# Antibody Fv design against UniProt O27280

The target is the protein with UniProt accession O27280.

Target sequence: MDSMNVPEVLEIKRIVEESESVKTFIFSWDFRREVRPGQFVMVWDFRDEKPMSVSLIDPVRSEIGISIRRVGEFTDRVHGLSEGDLLGIRGPYGRGFELMGRDILLVGGGIGMAPLAALADEATARGMRVDALVAARTADELLFLDRLEAAGVNISTCTDDGSCGFKGFAHERLLTLEENHDMAAVCGPEPMMFQVMRILDERDVPAQLSLERYMKCAVGICGQCCLDDTGFRVCAEGPVFWSQELSRVREFGRYRRDPAGRRVPW

Starting Fv, numbered sequentially along each chain: VH: QVQLVQSGAEVKKPGSSVKVSCKASGGTFRSYGISWVRQAPGQGLEWMGRIIPRFGRANYAQKFQGRVTITADKSTSTAYMELSSLRSEDTAVYYCARDHQYEGHFDPWGQGTAVTVSS VL: DIQMTQSPSSLSASVGDRVTITCRASQSISSYLSWYQQKPGKAPKLLIYAASSLQSGVPSRFSGSGSGTDFTLTITSLQPEDFATYYCQQSDDTPRTFGQGTKVEIK

Modelled complex:
């Protein structure tokens, strides 16, 4: 019985450039460790370890893909790697998305589209109709459009600067879309998710939202990923929550906590 | 719904160059790749190179390195392939095609541009 | 470069026949293989991608199979519009490479 929480050192099989700032790293994966859309892994570069969402789940080729945005020293080092280089991966961890009904709406902002791309693949494989609202600051930052189109997803886009699709925020575009989905899945900047959640709640659309918090242990022991008010641990009870679970959390959409536990405004 | 429309046929002399255009409509032009494939009369298909317009970077088959330049203009949704130092064996139909990022297959294809190199 | 070898180079068949075309890669390409149909004077048309996935709008009489180095395109119950040249193409590595083609002719 091997330790489940020791990183497995894996070779980078393939790298896909998604944008100037986002790359997808593809690894061979033994699916005896099952992976569900919305779960995350801890990626270890032999110095630091960070949580990353799984964006590709391909049991037929025995592959997973992990999409990483360049935002700091750790991700800069990982982006400097080449095919054949090594990374440590432990997991998967957390609660994934649950699919229901026949029609699903995906709302993704920036790198938040990564777990939703994995969910889109599963939903289309089940024969569901998938609509995706893909948001970014600019056209060049819209992620996974080629892949989503190839999967048969109906795509709407919005950009802050109007360079592609609707000019404005995801929740503003959402107000102009059809209201007849059986469920929604949402992932992106927390202020965006809060506004989107409010609209979906008013429409009585069951919604699941994927949260990001600081993580250390990833198995619910250290408490670093806890939400105020409820004590939910993002790594154990999340990262995917139903909107009803988050409606009791005053922190959500208003502030976050740094690694030292201090409130930091959004 | 992506459609690719290429520029018309050309007749060129040896030593000259040709620039073929490929105008895309539908989809998000900068998000997919454009590959160039040629076919000499009675022959098979030969990949020349590709560009991903989002990045502006092109990759070339070694055989064409130094003679081919592939570019894209995002404002007009148009890709270009320029082949220099033309020889008679460059007589072919030149195709552009949408290059799918993850799977790497080609769909759709442009209608093709016949280029004849003769003295 | 990954070399793709198709077999046979040509074949003659009648409407209603079952046709099988093979493609062999010089090294493993996993399932990064596609099949194209080309008629005279026309651009190639995608039939199969990812070794076995049928492209939208392609009749179900076309199917693909295989992984690694050996791949097969099968046409069940050949129709008049299926007389064409067929190409396989690998996308596992750069440069992308095609098989030399298989011409399917009316008997």
């Amino acid at each position: 019985m091997d330790s489940m929480n020791v990183p497995e050192v894996l070779e980078i099989k393939r790298i896909v450039e998604e944008s100037e700032s986002v790359k997808t790293f593809i690894f061979s994966w033994d699916f005896r460790r099952e992976v569900r859309p919305g779960q995350f892994v801890m990626v270890w570069d032999f110095r630091d370890e960070k949580p990353m969402s799984v964006s590709l789940i391909d049991p037929v080729r025995s592959e997973i893909g992990i999409s990483i945005r360049r935002v700091g020293e750790f991700t800069d080092r990982v982006h400097g790697l080449s095919e054949g280089d090594l990374l440590g991966i432990r997991g998967p961890y957390g609660r994934g998305f649950e699919l229901m009904g026949r029609d699903i709406l995906l709302v993704g902002g920036g790198i938040g589209m990564a777990p939703l791309a994995a969910l889109a693949d599963e939903a289309t494989a089940r024969g569901m109709r998938v609509d995706a609202l893909v948001a970014a600051r600019t056209a060049d930052e819209l992620l996974f459009l080629d892949r989503l189109e190839a999967a048969g997803v109906n795509i709407s886009t919005c950009t802050d600067d109007g360079s592609c699709g609707f000019k404005g925020f995801a929740h503003e575009r959402l107000l102009t879309l059809e209201e007849n989905h059986d469920m929604a899945a949402v992932c992106g900047p927390e202020p965006m998710m809060f506004q989107v959640m409010r609209i979906l709640d008013e429409r009585d659309v069951p919604a699941q939202l994927s949260l990001e918090r600081y993580m250390k242990c990833a198995v619910g022991i250290c408490g670093q990923c806890c939400l105020d008010d409820t004590g939910f641990r993002v790594c154990a009870e999340g990262p995917v929550f139903w909107s009803q679970e988050l409606s009791r959390v005053r922190e959500f959409g208003r502030y976050r906590r740094d690694p030292a536990g201090r409130r930091v405004p959004w | 719904q992506v459609q690719l429309v290429q520029s018309g046929a050309e007749v060129k002399k040896p030593g000259s160059s040709v620039k073929v255009s490929c105008k895309a409509s539908g989809g998000t032009f900068r998000s997919y790749g454009i590959s160039w494939v040629r076919q000499a009369p009675g022959q098979g298909l030969e990949w020349m190179g590709r560009i991903i317009p989002r990045f502006g970077r092109a990759n070339y088959a070694q055989k064409f390195q130094g003679r081919v330049t592939i570019t894209a203009d995002k404002s007009t949704s148009t890709a270009y392939m320029e082949l220099s130092s033309l020889r008679s064996e460059d007589t072919a139909v030149y195709y552009c095609a949408r290059d799918h990022q993850y799977e790497g297959h080609f769909d759709p294809w442009g209608q093709g541009t016949a280029v004849t190199v003769s003295s | 470069d990954i070399q793709m070898t198709q077999s046979p180079s040509s074949l003659s068949a009648s409407v209603g026949d079952r046709v099988t075309i093979t493609c062999r890669a010089s090294q493993s390409i996993s399932s990064y293989l596609s099949w194209y149909q080309q008629k005279p004077g026309k651009a190639p048309k995608l039939l199969i991608y990812a070794a076995s996935s049928l492209q939208s709008g392609v009749p179900s009489r076309f199917s693909g199979s295989g992984s690694g180095t050996d791949f097969t395109l099968t046409i069940t119950s050949l129709q008049p519009e299926d007389f064409a040249t067929y190409y396989c193409q690998q996308s596992d590595d750069t440069p992308r490479t095609f098989g030399q083609g298989t011409k399917v002719e009316i008997k």

All structures and effects described here are computed predictions, not experimental measurements.

## Trial 1. Heavy-chain R57Y and H100D

Heavy-chain R57Y in CDR-H2 and H100D in CDR-H3 leave the Fv about as likely to bind, by the model. The tyrosine gives up the arginine's salt bridge with target E17 and finds no steady partner. Heavy-chain H100 only grazes target D146 and A150, and the aspartate holds no lasting contact. The changes may each be neutral or may offset one another. The starting Fv remains the template, the best design so far, on which each trial builds.

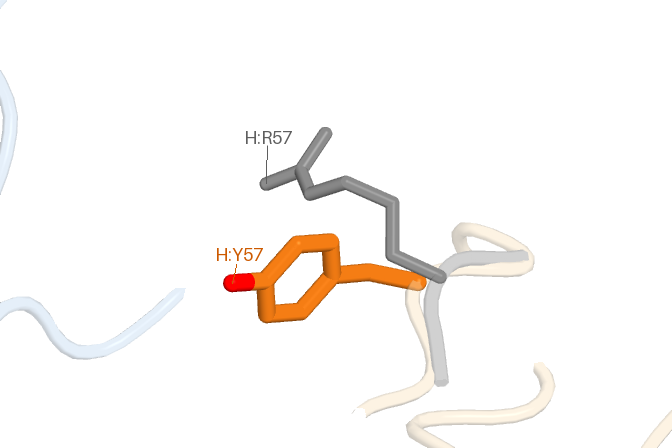
Heavy-chain R57Y, with the old binder laid onto the new pose, the old side chain gray and the new one orange; target residues, blue in other close-ups, are too distant to be drawn. In every panel, a dashed line is a polar contact in that particular model; the text follows the consensus of the predictions, so the two can differ.

## Trial 2. Heavy-chain T28M and S31D

The modelled likelihood of binding is essentially unchanged by heavy-chain T28M and S31D, both in CDR-H1. The longer methionine keeps the contact with target L145 and reaches I155. The aspartate also rests against target L145, which the serine only brushes. Meanwhile, heavy-chain R54 and Y102 lose backbone hydrogen bonds with target E18 and R14, respectively. The extra packing brings no net benefit, and neither change is kept.

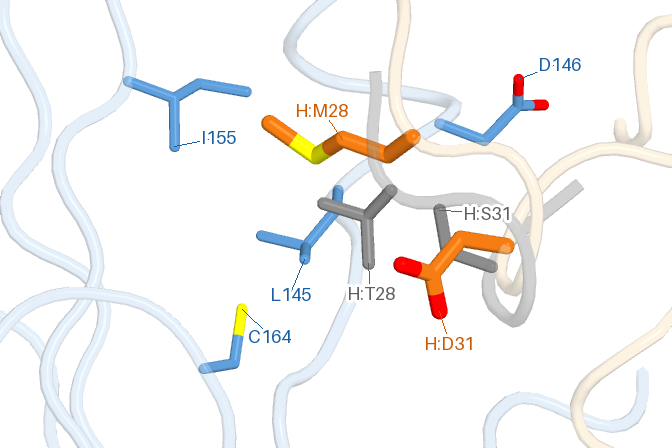
Heavy-chain T28M and S31D with target L145, D146, I155 and C164.

## Trial 3. Heavy-chain H100D and light-chain Y32H

With heavy-chain H100D and light-chain Y32H in CDR-L1, the model finds the Fv more likely to bind. The light-chain histidine stays against target R61 and hydrogen-bonds to E63, but lacks the tyrosine's contacts with target R14. The pose shifts, and heavy-chain R30 trades its salt bridge with target D140 for bridges with D146 and E149. Heavy-chain D100 again has no steady partner, and the contacts do not show which change is responsible. Both enter the template.

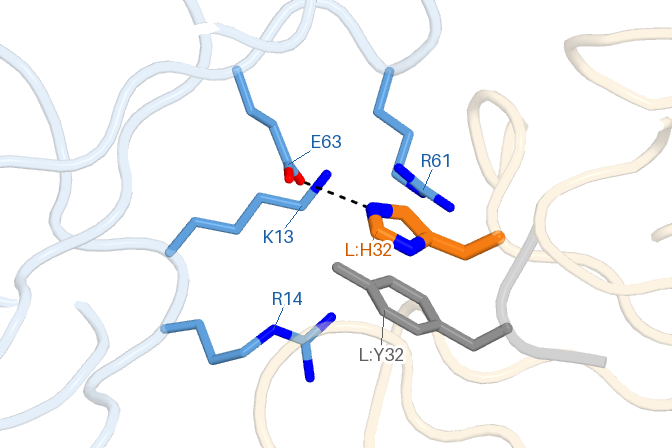
Light-chain Y32H with target K13, R14, R61 and E63.

## Trial 4. Heavy-chain F55Y and light-chain H32T

Heavy-chain F55Y in CDR-H2, combined with light-chain H32T, makes binding far less likely in the model. In the template, the phenylalanine lies against target E17 and S19, while the histidine engages target R61 and E63. The variant cannot be placed reliably, so its contacts are unknown. Threonine may be too short to replace the histidine, or the tyrosine hydroxyl may fit poorly. The template stands.

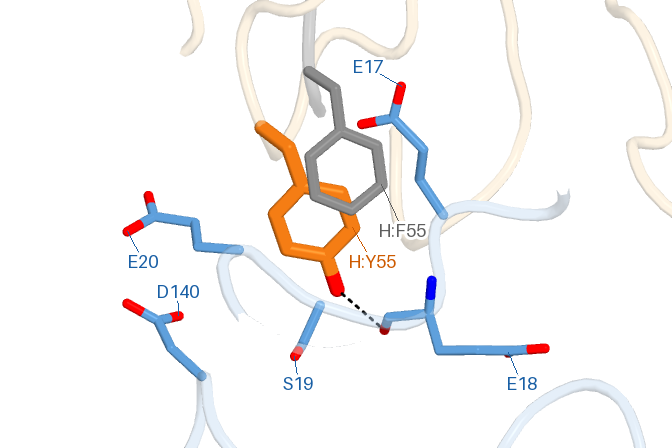
Heavy-chain F55Y with target E17, E18, S19, E20 and D140.

## Trial 5. Heavy-chain R54Y and F55K

An Fv carrying the adjacent CDR-H2 changes, heavy-chain R54Y and F55K, is predicted to be far less likely to bind. The template's arginine hydrogen-bonds to the backbone of target E18 and D140, and its phenylalanine covers target E17 and S19. No dependable pose emerges for the variant. Tyrosine probably cannot bridge backbone carbonyls as a guanidinium group does, though the lysine may also contribute. Both changes are discarded.

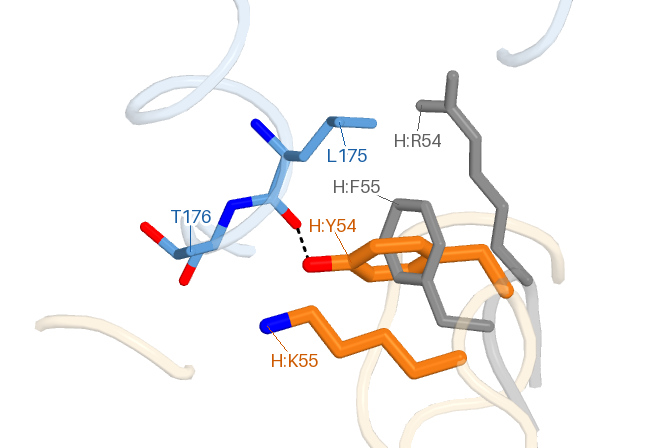
Heavy-chain R54Y and F55K, with the old binder laid onto the new pose and target L175 and T176 drawn.

## Trial 6. Heavy-chain R30G and light-chain H32Y

Heavy-chain R30G in CDR-H1 and the light-chain reversion H32Y raise the modelled likelihood of binding. Glycine forfeits the salt bridges with target D146 and E149. The restored tyrosine spans more surface than histidine, lying against target R14, R61 and E63 and hydrogen-bonding to R14 and E63. Nearby, light-chain S31 gains hydrogen bonds to target R61, and the light-chain D92 backbone bonds to target R14. This fuller network plausibly explains the gain, although the changes are not tested separately. Both are carried forward.

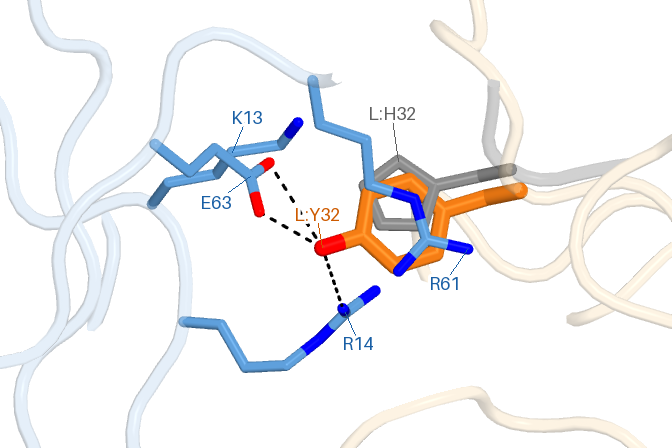
Light-chain H32Y with target K13, R14, R61 and E63.

## Trial 7. Heavy-chain G30R and light-chain Y32W

By the model, binding becomes far less likely with heavy-chain G30R and light-chain Y32W. The arginine recovers its salt bridges with target D146 and E149. Tryptophan still covers target R14, R61 and E63 but makes none of the tyrosine's hydrogen bonds, and light-chain S31 and D92 lose theirs too. This suggests that aromatic bulk alone does not satisfy this charged patch. The template is retained.

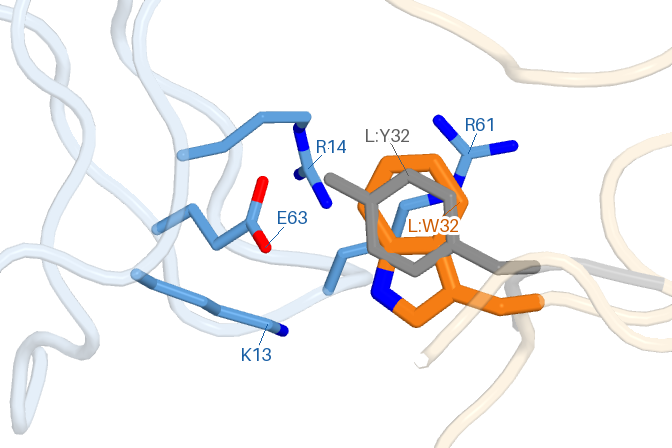
Light-chain Y32W with target K13, R14, R61 and E63.

## Trial 8. Heavy-chain G30R and D100V

Pairing heavy-chain G30R with D100V sharply lowers the predicted likelihood of binding. The arginine again bridges to target D146 and E149. Neither aspartate nor valine at heavy-chain 100 touches the target steadily, so direct contacts do not explain the result. Light-chain Y32 and D92 lose contacts with target R14, hinting at an indirect effect, perhaps through the shape or charge of CDR-H3. Neither change is adopted.

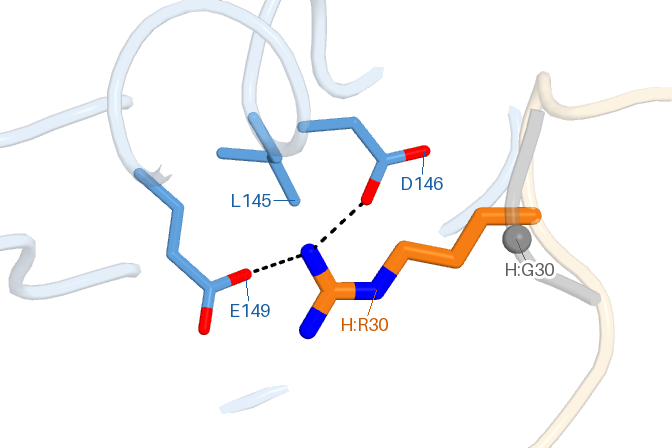
Heavy-chain G30R with target L145, D146 and E149.

## Trial 9. Heavy-chain T28S and G30R

The model rates an Fv with heavy-chain T28S and G30R about as likely to bind as the template. Neither threonine nor serine at heavy-chain 28 has a steady partner, and the arginine's salt bridges with target D146 and E149 bring no evident advantage. Because G30R is tolerated here, the losses in trials 7 and 8 more probably stem from its companion changes. The template stays as it is.

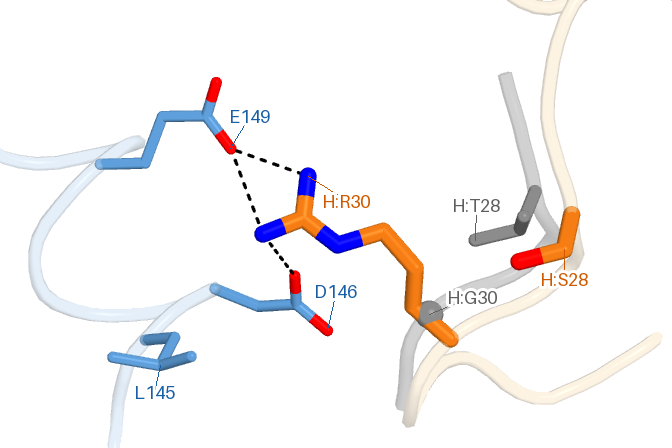
Heavy-chain G30R and T28S with target L145, D146 and E149.

## Trial 10. Heavy-chain G30R and R54V

Heavy-chain G30R and R54V yield a design that is far less likely to bind, according to the model. The valine side chain cannot supply the hydrogen bond to the target D140 backbone. Heavy-chain R30 now only skims the surface around target D146, and light-chain Y32 loses hold of target R14. Together with trial 5, this points to heavy-chain R54 as an anchor. The changes are dropped.

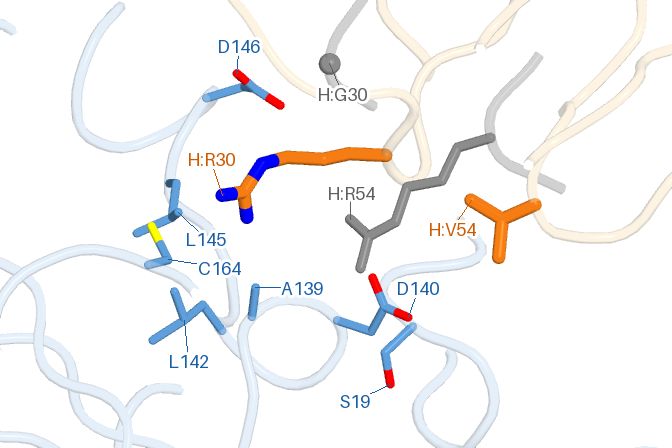
Heavy-chain R54V and G30R with target S19, A139, D140, L142, L145, D146 and C164.

## Trial 11. Heavy-chain G30R and light-chain S56T

Heavy-chain G30R with light-chain S56T in CDR-L2 makes predicted binding neither more nor less likely. Light-chain 56 has no steady target contact with either side chain. The arginine once more pairs with target D146 and E149 without apparent gain, possibly because desolvating and ordering it offsets the attraction. The template is unchanged.

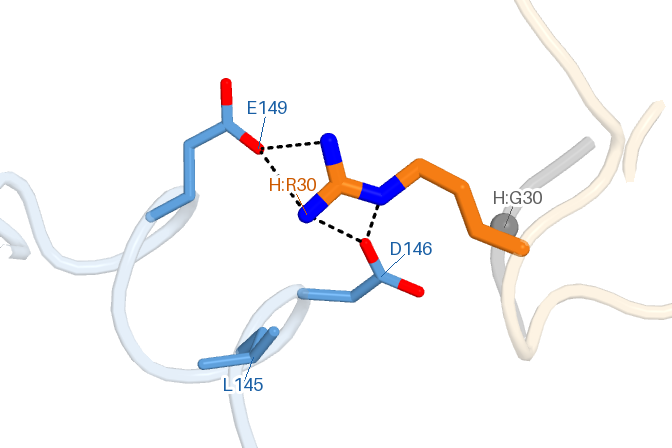
Heavy-chain G30R with target L145, D146 and E149.

## Trial 12. Heavy-chain F55T and light-chain S30N

After heavy-chain F55T and light-chain S30N in CDR-L1, the Fv is more likely to bind, by the model. Threonine replaces ring packing against target E17 with a hydrogen bond and stays against target S19. Its neighbor, heavy-chain R54, gains bonds to the backbone of target E18 and A139, perhaps because the smaller residue leaves it room. The asparagine rests on target R61 and bonds to its backbone, where serine hardly reaches. Either change or both may account for the gain, and both join the template.

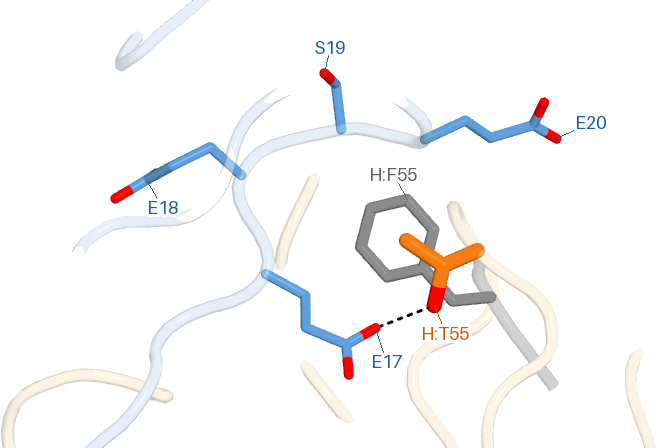
Heavy-chain F55T with target E17, E18, S19 and E20.

## Trial 13. Heavy-chain R57Y and light-chain S91D

The model judges binding less likely with heavy-chain R57Y and light-chain S91D in CDR-L3. The aspartate turns a glancing contact with target R14 into a salt bridge and a backbone hydrogen bond. The tyrosine still touches target E17, but the arginine's salt bridge is gone, as is the bond from heavy-chain T55 to that glutamate. The losses at target E17 may outweigh the gains at R14. Neither change is kept.

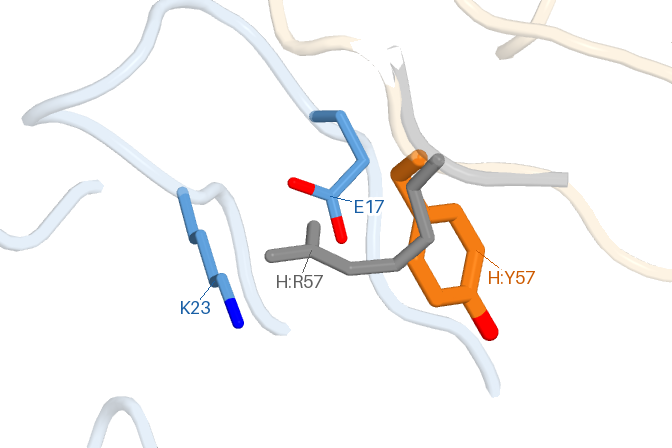
Heavy-chain R57Y with target E17 and K23.

## Trial 14. Light-chain N30W

Light-chain N30W alone leaves the modelled likelihood of binding about the same. Tryptophan loses the hydrogen bond to the target R61 backbone but lies against both R61 and S62, so broader packing may compensate. The template keeps asparagine.

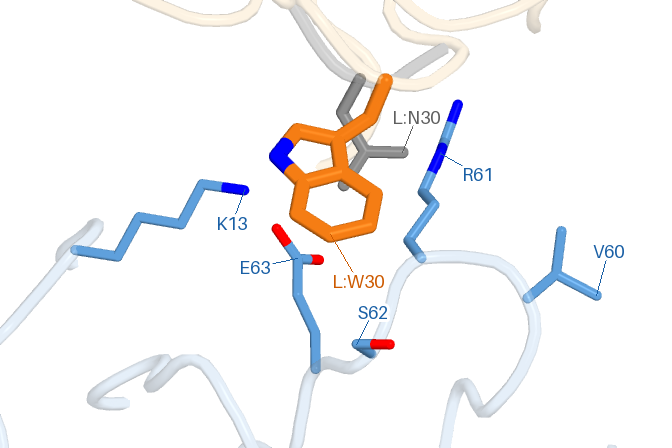
Light-chain N30W with target K13, V60, R61, S62 and E63.

## Final design and target preferences

The best design is the template from trial 12, which carries heavy-chain R30G, F55T and H100D and light-chain S30N. By the model, it is far more likely to bind than the starting Fv, and its interface is confidently predicted.

Final Fv: VH: QVQLVQSGAEVKKPGSSVKVSCKASGGTFGSYGISWVRQAPGQGLEWMGRIIPRTGRANYAQKFQGRVTITADKSTSTAYMELSSLRSEDTAVYYCARDDQYEGHFDPWGQGTAVTVSS VL: DIQMTQSPSSLSASVGDRVTITCRASQSINSYLSWYQQKPGKAPKLLIYAASSLQSGVPSRFSGSGSGTDFTLTITSLQPEDFATYYCQQSDDTPRTFGQGTKVEIK

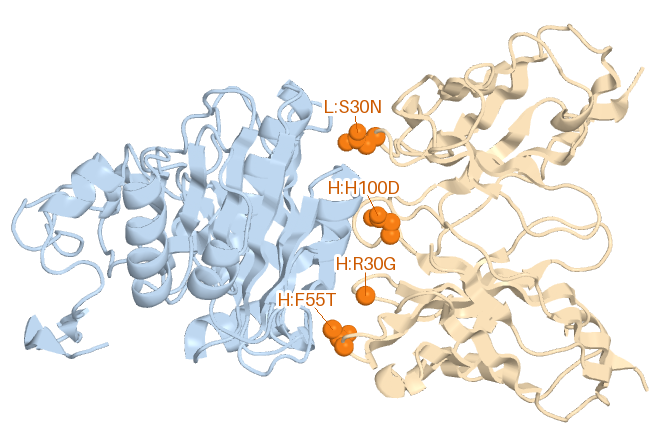
The final complex, with the target pale blue, the binder pale orange and side chains that differ from the start as orange spheres.

The predictions favor hydrogen-bond donors and positive charge in CDR-H2: arginine at heavy-chain 54 for the backbone of target E18, A139, D140 and L142, with threonine at 55 and arginine at 57 for target E17. Heavy-chain Q101 and Y102 cover target V16 and its neighbors, and heavy-chain E103 pairs with target R61, though these positions are never varied.

Around target R14, R61 and E63, the model favors tyrosine at light-chain 32, which offers both a ring and a hydroxyl. Light-chain 30 accepts asparagine or tryptophan. Aspartate appears preferred at heavy-chain 100, for reasons the contacts do not reveal. Extra CDR-H1 packing or salt bridges near target L145, D146 and E149 offer little.

On the evidence of paired changes, the predictions argue against replacing heavy-chain R54 or R57, placing valine at heavy-chain 100, or using tryptophan at light-chain 32. Threonine at light-chain 32 and tyrosine or lysine at heavy-chain 55 also warrant caution.